The target is a LytTR family transcriptional regulator from Staphylococcus. Its binding site is a surface of strands and loops with a short helical stretch at one edge, mixing hydrophobic side chains with polar and charged ones.

Target sequence: MKLRLNIGNAYPEECVSIEGPEMTEEIQQLVSYVDDLGRLTEIKGSIEDDIYFLNVKDIRSFMSLNKKIYAYTRDTEYSVAYRLYELESALPTQFVRISKSEIVNIDAIYKLQLQANGLIRIYFNNIDYTHSSRRYLKMIKERLSL

The starting design is a helical minibinder of 94 residues: SSEYAQETADQLAKLVAKIEASGTASEETVKQLKELAEQLQELAKKRPPTKDERELLRILYQYASVLLEDGDYSPASIAILIEIAKEAIEAMQQ

Structure prediction before any mutation:
Amino acid sequence: MKLRLNIGNAYPEECVSIEGPEMTEEIQQLVSYVDDLGRLTEIKGSIEDDIYFLNVKDIRSFMSLNKKIYAYTRDTEYSVAYRLYELESALPTQFVRISKSEIVNIDAIYKLQLQANGLIRIYFNNIDYTHSSRRYLKMIKERLSL
Amino acid sequence: SSEYAQETADQLAKLVAKIEASGTASEETVKQLKELAEQLQELAKKRPPTKDERELLRILYQYASVLLEDGDYSPASIAILIEIAKEAIEAMQQ
């Protein structure tokens, strides 16, 4: 793979251009890295007066509950000072909106189950799961190659 | 607090039994279910719940929210709602 750098006043915006005869695994990794540049890697979460510094890769989901936003790790619920629309744009691309009230980390999905009503049930383990809404169903299916 | 939690759980169980007997639920009934699940989640924070109890109450709340978002009260969607609610009620009784 050849590297070309063009830096100067002639380039008013930063741009990454990737050229090749076909999409390879290595090119896909570069695309993913570029897509995640400037995205959050850490956020603050709270339990009462205690503040925790959360690595976003350890967060399985965010949910709006009674106009408050919570982040869920494997075992713990944290209050976060972000709105879902802010999280949707600021989080790494593995975080996907599944309803008006929830964002899910697709890397935390254990299994999927198509429901009788046509919705997708998303399991994080054998006990804990959630559902996509119809509005987001097409986006989820495309993202998960379903 | 224990008495209020039991009263709220009883309200949920009665509402679920009514829906199961009729096979139907209106938007208002799904809203009531969502509100009861939220109240039970808040009450569970005041005493250490089992992990299953807390997870099932959150799942019930979230699924009810999806039905309200979609405006979907079809028999298939309500059957799934009842399944989740009965599991949550069972977990609270242990």
């Amino acid at each position: 793979m050849k590297l070309r750098l063009n830096i100067g006043n002639a380039y008013p915006e930063e741009c990454v251009s990737i050229e090749g005869p076909e999409m390879t695994e290595e090119i896909q990794q570069l695309v993913s890295y570029v897509d995640d540049l400037g995205r959050l890697t850490e956020i603050k979460g709270s339990i009462e007066d205690d503040i925790y510094f959360l690595n976003v890769k350890d967060i399985r989901s965010f949910m709006s509950l009674n106009k408050k936003i919570y982040a869920y790790t494997r075992d713990t619920e944290y209050s976060v000072a972000y709105r879902l629309y802010e999280l949707e744009s600021a989080l790494p691309t593995q975080f996907v909106r599944i309803s008006k009230s929830e964002i899910v980390n697709i890397d935390a999905i254990y299994k999927l189950q198509l429901q009788a009503n046509g919705l997708i049930r998303i399991y994080f383990n054998n006990i804990d799961y959630t559902h996509s809404s119809r509005r987001y169903l097409k986006m989820i299916k495309e993202r998960l190659s379903l | 607090s224990s008495e209020y939690a039991q009263e709220t759980a009883d309200q949920l169980a009665k509402l679920v039994a009514k829906i199961e007997a009729s096979g139907t639920a209106s938007e208002e009934t799904v809203k009531q279910l969502k509100e009861l699940a939220e109240q039970l989640q808040e009450l569970a924070k005041k005493r250490p719940p089992t992990k299953d109890e807390r997870e099932l109450l959150r799942i019930l709340y979230q699924y009810a929210s999806v039905l309200l978002e979609d405006g979907d009260y079809s028999p298939a969607s309500i059957a799934i709602l009842i399944e989740i609610a009965k599991e949550a009620i069972e977990a609270m009784q242990q």

The binder's helix 3 makes most of the contacts, reaching target residues from Asp128 to Arg134 and a patch around Met63, Leu65 and Tyr72. All structures and outcomes here are computational predictions, evaluated at the interface rather than measured. Substitutions are always in the binder, and each variant is built on and compared with the current lead.

## Variant 1

Glu55His/Ser77Lys/Glu87Asn is predicted to weaken binding relative to the starting design. His55 still touches target Asp128 and removes a pairing of negative charges. On helix 4, however, Lys77 gives up serine's hydrogen bond to target Asn117 and puts a positive charge near target Arg134, while binder Ala76 and Ile80 also lose Asn117. That disruption may outweigh any relief at position 55.

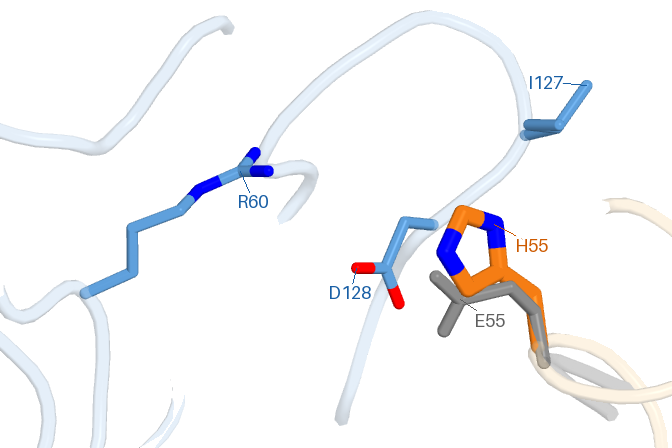
Glu55His beside target Arg60, Ile127 and Asp128, with the old side chain gray, the new one orange and target residues blue. The close-ups each come from a single predicted structure, whose polar contacts are dashed; some don't hold up in repeat predictions, and the text doesn't count them.

## Variant 2

With Glu55Arg/Ile59Arg/Ile80Glu, predicted binding is weaker. Both arginines hydrogen-bond to the backbone of target Ile127. Glu80 exchanges packing against target Asn117 for a salt bridge to target Arg121, but binder Glu83 loses its own bridge there. Crowding positive charges on helix 3 or giving up two isoleucines could explain the cost.

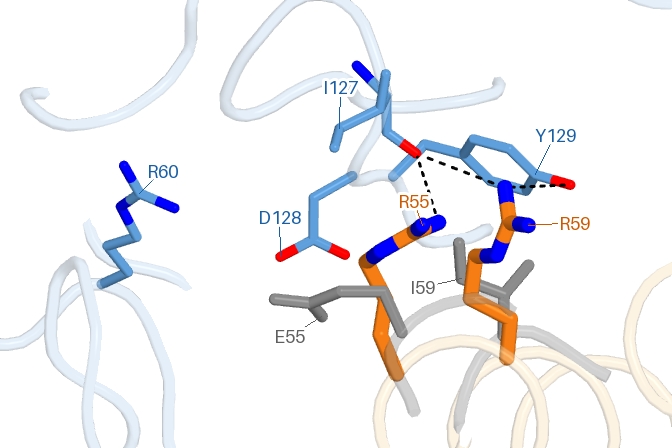
Ile59Arg and Glu55Arg with target Arg60, Ile127, Asp128 and Tyr129.

## Variant 3

Glu7Met/Lys46Glu/Glu55Arg is predicted to strengthen binding greatly and becomes the current lead. Arg55 replaces an acid that sat next to target Asp128, and it adds a hydrogen bond and packing with target Ile127. Positions 7 and 46 have no stable target contact before or after. Better charge matching at 55 is therefore the likeliest explanation, though it is not tested alone.

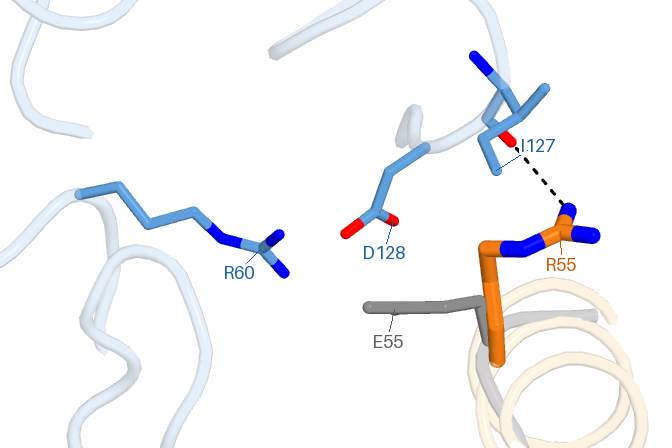
Glu55Arg with target Arg60, Ile127 and Asp128.

## Variant 4

Arg54Trp/Arg55Tyr/Glu69Pro leaves predicted binding about the same and is not kept. Trp54 trades a salt bridge with target Glu77 for packing against target Tyr72, and Tyr55 retains its packing but not its hydrogen bond. Pro69 loses glutamate's contacts with target Ser99, Lys100 and Ser133. New contacts from binder Tyr4 and Met7 to target Leu65 may help offset these losses.

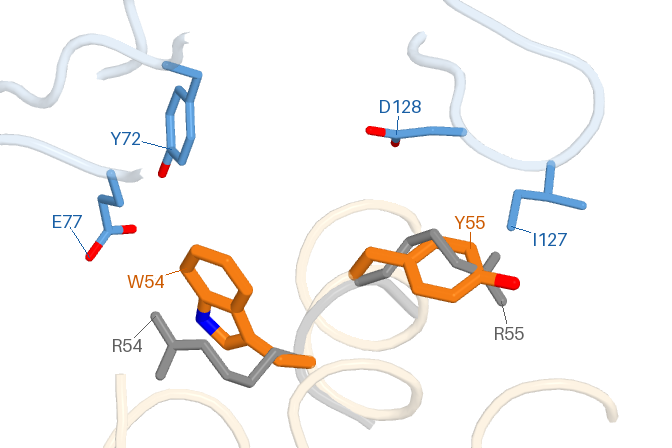
Arg55Tyr and Arg54Trp with target Tyr72, Glu77, Ile127 and Asp128.

## Variant 5

Arg54Gln/Ser65Gln/Ile80Val is predicted to weaken binding. Neutral Gln54 loses the salt bridge to target Glu77, and the shorter Val80 no longer rests against target Asn117. Position 65 only grazes target Ser101 with either side chain, so it seems to offer nothing in return.

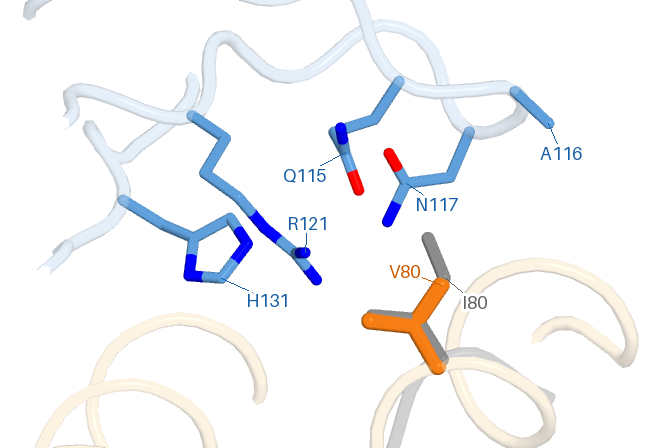
Ile80Val with target Gln115, Asn117, Arg121 and His131.

## Variant 6

Gly71Glu makes little difference to predicted binding, and the lead stands. This loop position just past helix 3 has no lasting contact with the target in either form. A hydrogen bond from binder Lys45 to target Tyr70 disappears without evident cost.

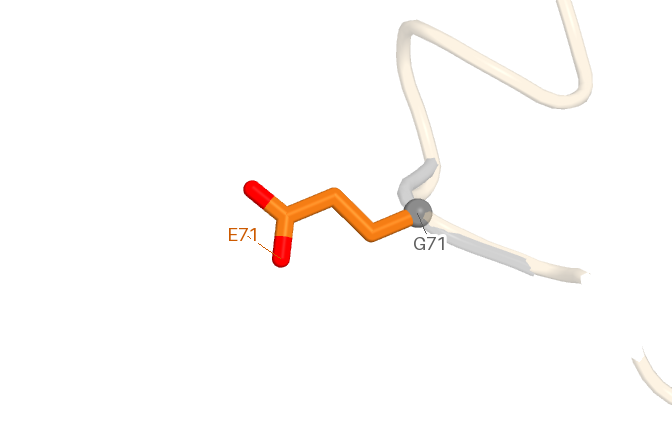
Gly71Glu, with no target residue close enough to be drawn.

## Variant 7

For Glu69Tyr/Asp70Tyr/Ile80Tyr, predicted binding is weaker. Tyr69 still touches target Lys100 but loses the hydrogen bonds to its backbone and to target Ser133. Tyr70 gains bonds to target Ser133 and Arg135, and Tyr80 reaches target Gln115. Elsewhere, helix 1 gains contacts as helix 2 releases target Asn66. With gains and losses so mixed, no single cause stands out.

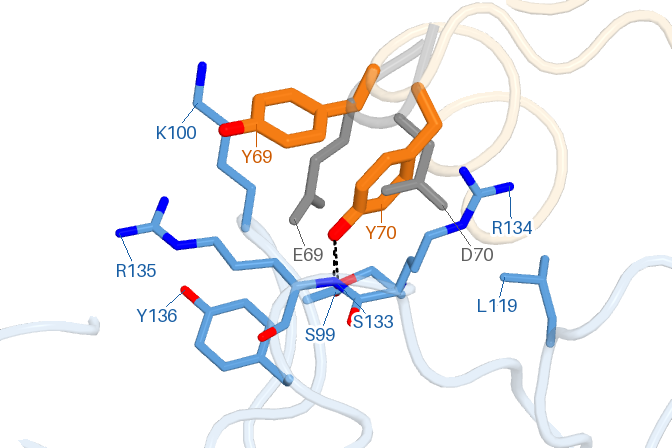
Asp70Tyr and Glu69Tyr with target Ser99, Lys100 and Ser133 through Tyr136.

## Variant 8

Arg54Lys leaves predicted binding essentially unchanged, so the lead keeps arginine. Lysine forms the same salt bridge from helix 3 to target Glu77, suggesting that either long, positive side chain can serve this acid.

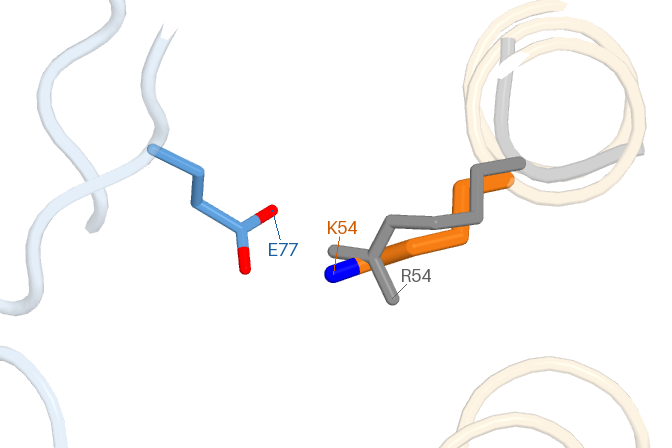
Arg54Lys beside target Glu77.

## Variant 9

With Gln62Asn, predicted binding is about level, and glutamine stays. In the middle of helix 3, the shorter amide still touches target Met63 and bonds to target Glu102, but drops the bonds to target Thr130 and the His131 backbone. The full network appears dispensable in this setting.

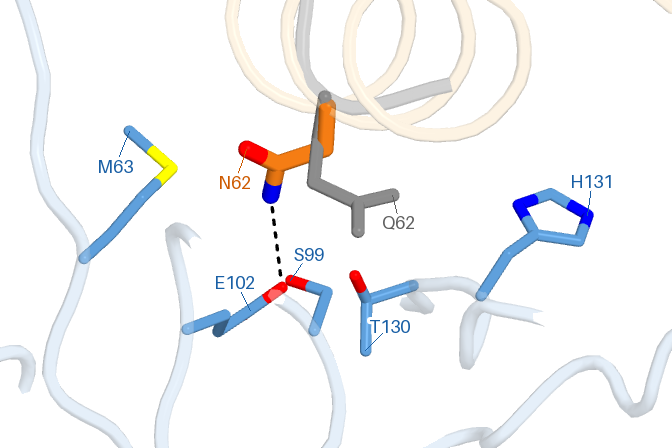
Gln62Asn with target Met63, Glu102, Thr130 and His131.

## Variant 10

Tyr63Ser/Val66Asp/Asp70Thr is predicted to weaken binding sharply. Ser63 loses tyrosine's hydrogen bond to target Asn117 and hardly reaches target His131. Asp66 puts a charge where valine lay against target Ser132 and Ser133, and Thr70 loses hold of target Ser133 and Arg134. The binder also shifts on the target, plausibly because three successive turns of its main helix change together.

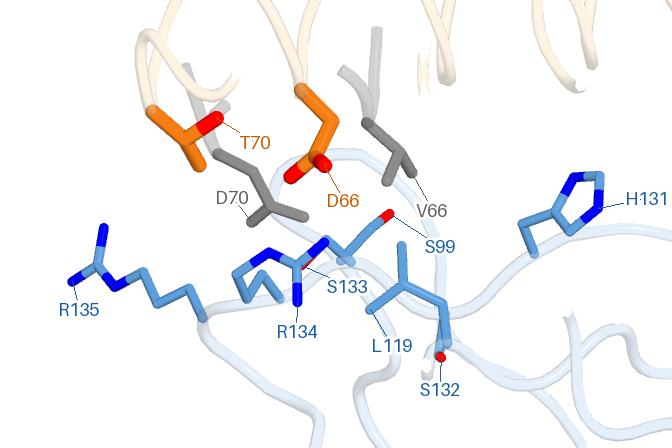
Val66Asp and Asp70Thr with target His131 through Arg135.

## Variant 11

Glu38Leu/Val66Gln/Ile80Ala gives much weaker predicted binding. Leu38, on helix 2, touches target Leu65 and Asn66 but cannot make glutamate's hydrogen bond to the Asn66 backbone. Ala80 falls short of target Asn117. Gln66 keeps valine's neighbors, target Ser132 and Ser133, though tucking in a polar group without a new hydrogen bond may be costly.

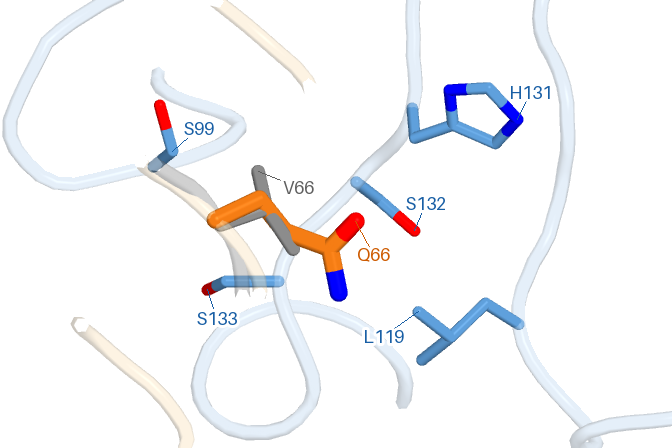
Val66Gln with target Ser99, Leu119 and His131 through Ser133.

## Variant 12

Ser26Asp is predicted to strengthen binding and joins the current lead. Neither side chain at this loop position makes a stable target contact, but the interface changes elsewhere. Binder Tyr4 now meets target Leu65 and hydrogen-bonds to target Glu77, and binder Met7 touches target Asn66 as binder Glu38 and Glu42 let it go. The benefit seems indirect, and the contacts do not show how aspartate produces it.

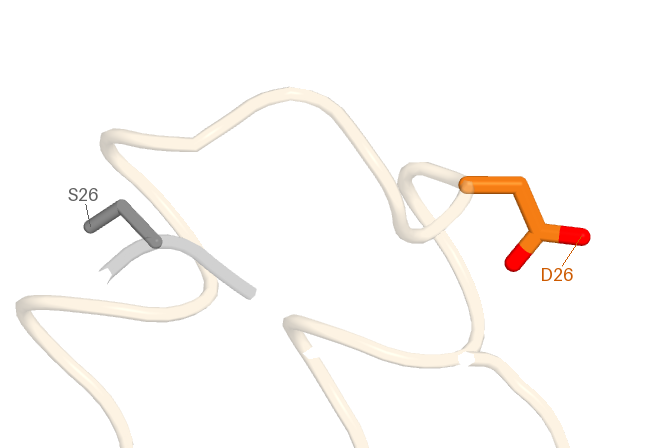
Ser26Asp, with the old binder overlaid on the new pose and no target residue near enough to draw.

## Variant 13

With Tyr4Arg/Arg58Met/Ile59Tyr, predicted binding is far weaker. Arg4 loses tyrosine's contacts with target Leu65 and Glu77. Met58 preserves packing against target Met63 and Tyr72 and removes a positive charge near target Arg60, but forfeits the salt bridge to target Asp128. A new hydrogen bond from Tyr59 to that aspartate apparently cannot cover the combined losses.

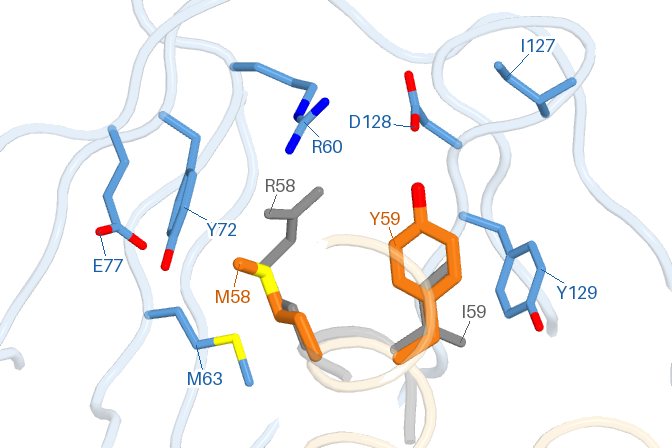
Arg58Met and Ile59Tyr with target Arg60, Met63, Tyr72, Asp128 and Tyr129.

## Variant 14

Tyr61Gln/Val66Ala/Asp70Leu is predicted to weaken binding. Gln61 stays against target Leu65 but loses target Met63 and the bond to the Asn66 backbone. Ala66 no longer reaches target Ser132 or Ser133, and Leu70 touches target Arg134 without aspartate's hydrogen bond. Binder Gln62 also exchanges its usual bonds for one to target Ser101, suggesting a poorer fit along helix 3.

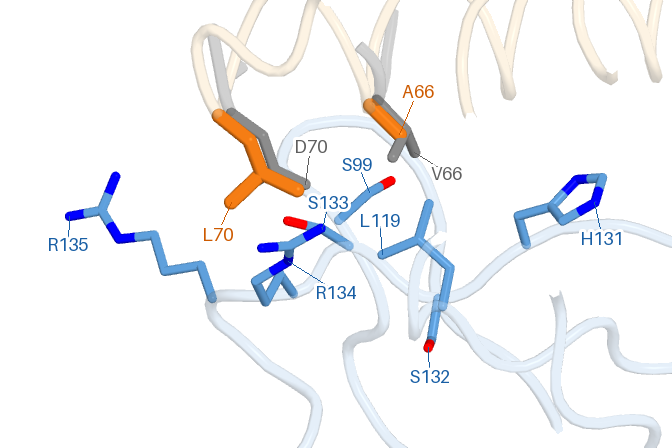
Asp70Leu and Val66Ala with target His131 through Arg135.

## Variant 15

Lys18Ala has no appreciable effect on predicted binding and is not carried forward. That fits a helix 1 position where neither lysine nor alanine engages the target.

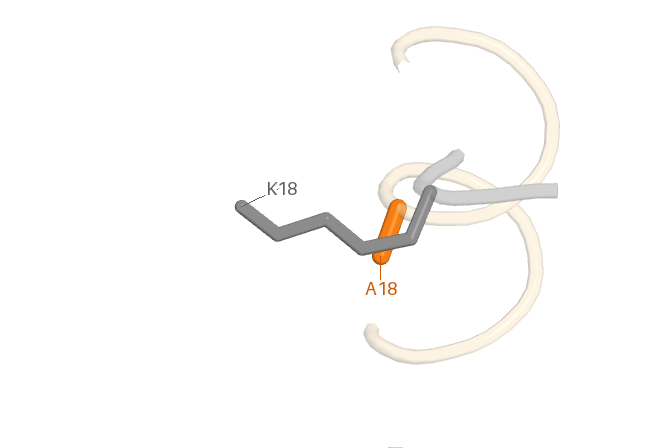
Lys18Ala, with no target residue near enough to show.

## Variant 16

Under Arg47Pro/Pro48Gly/Tyr63Phe, predicted binding holds about steady, leaving the lead as it is. The two loop positions make no consistent target contact. Phe63 keeps its ring against target His131 but lacks the hydroxyl that bonded to target Asn117, which suggests that the ring matters more than the bond.

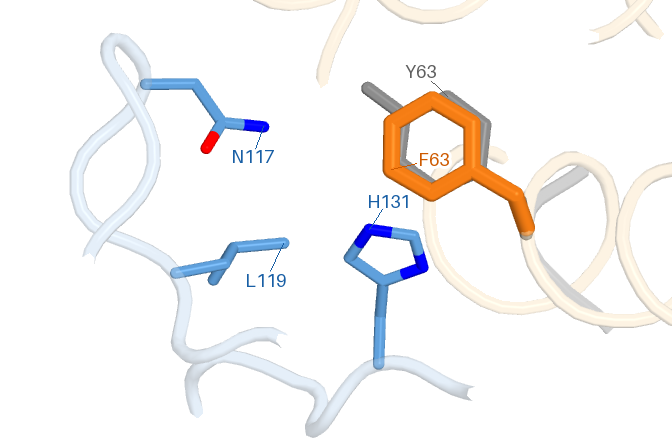
Tyr63Phe with target Asn117, Leu119 and His131.

## Variant 17

Asp52Glu/Ile59Gln/Gln62Asn is predicted to bind about as well as the lead and is not adopted. Position 52 stays off the target, and Gln59 lies against target Tyr129 as isoleucine did. This time Asn62 retains glutamine's bonds to target Glu102, Thr130 and His131, so the interface is largely preserved.

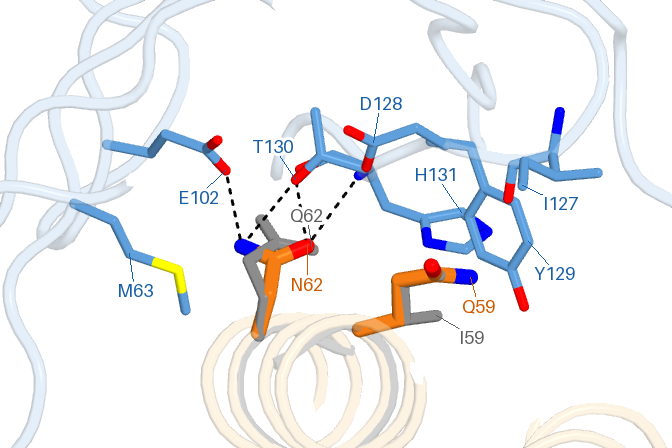
Gln62Asn and Ile59Gln with target Met63, Glu102 and Tyr129 through His131.

## Variant 18

Ala76Leu scarcely changes predicted binding, and alanine stays. On helix 4, both side chains touch target Ala116 and Asn117. Leucine finds no additional partner at this target loop, which may be why its bulk brings no benefit.

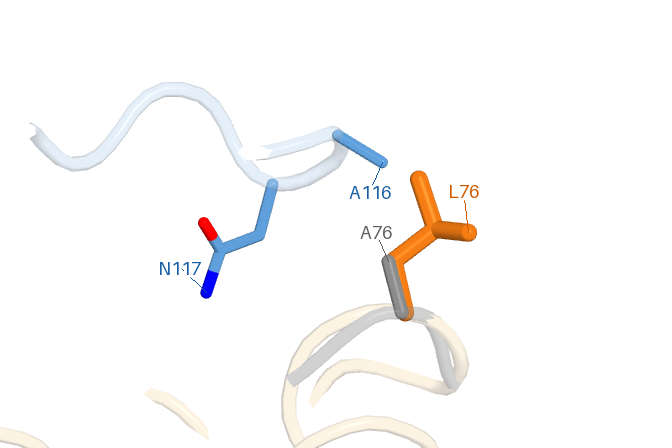
Ala76Leu beside target Ala116 and Asn117.

## Variant 19

Met7Glu/Gln11Arg/Gln62Asn is predicted to weaken binding. Glu7 loses methionine's packing against target Leu65 and Asn66, binder Tyr4 loses its contacts too, and Arg11 adds none. Asn62 drops the bond to the target His131 backbone, but that substitution is tolerated in variants 9 and 17. The loss of helix 1 contacts is the more likely cause.

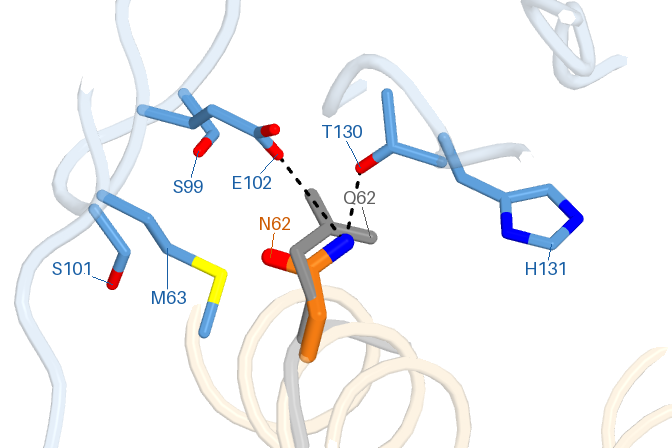
Gln62Asn with target Met63, Glu102, Thr130 and His131.

## What this target wants

The best design is variant 12, which carries Glu7Met/Ser26Asp/Lys46Glu/Glu55Arg. Its interface is modelled with confidence, and its predicted binding is far stronger than that of the starting design.

Final sequence: SSEYAQMTADQLAKLVAKIEASGTADEETVKQLKELAEQLQELAKERPPTKDERRLLRILYQYASVLLEDGDYSPASIAILIEIAKEAIEAMQQ

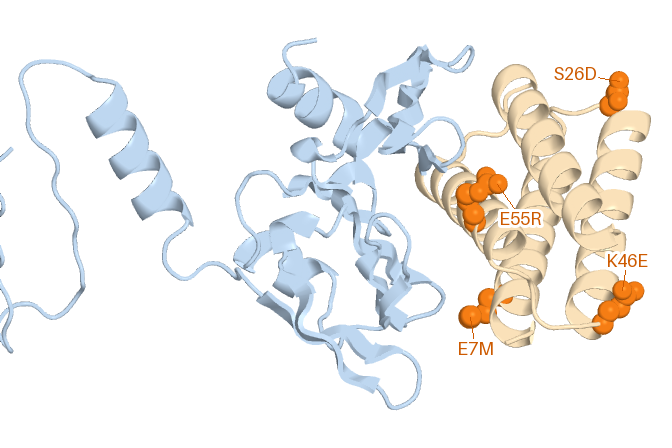
The whole final complex, with the target pale blue, the binder pale orange and side chains that differ from the start as orange spheres.

The predictions favor an interface carried by the binder's helix 3, although most preferences are inferred from substitutions made in groups. Near target Asp128 they favor arginine at binder positions 55 and 58, while arginine or lysine at 54 pairs with target Glu77. In the middle of the helix they favor tyrosine at 61, an amide at 62, an aromatic ring at 63 and a compact hydrophobic valine at 66. At its end, Asp70 suits the backbone of target Arg134. Every variant that replaces binder Val66 or Asp70 has weaker predicted binding, always alongside other changes.

On the flanks, the predictions favor binder Tyr4 and Met7 against target Leu65, Ser77 bonding to target Asn117, and Asp26 in a loop that does not contact the target. They also favor keeping binder Ile80, although it is not among the final contacts. They argue against polar or charged side chains at 66, acids at 7 or 55, lysine at 77 near target Arg134, and exchanging the binder's interface aromatic rings for nonaromatic polar or charged side chains.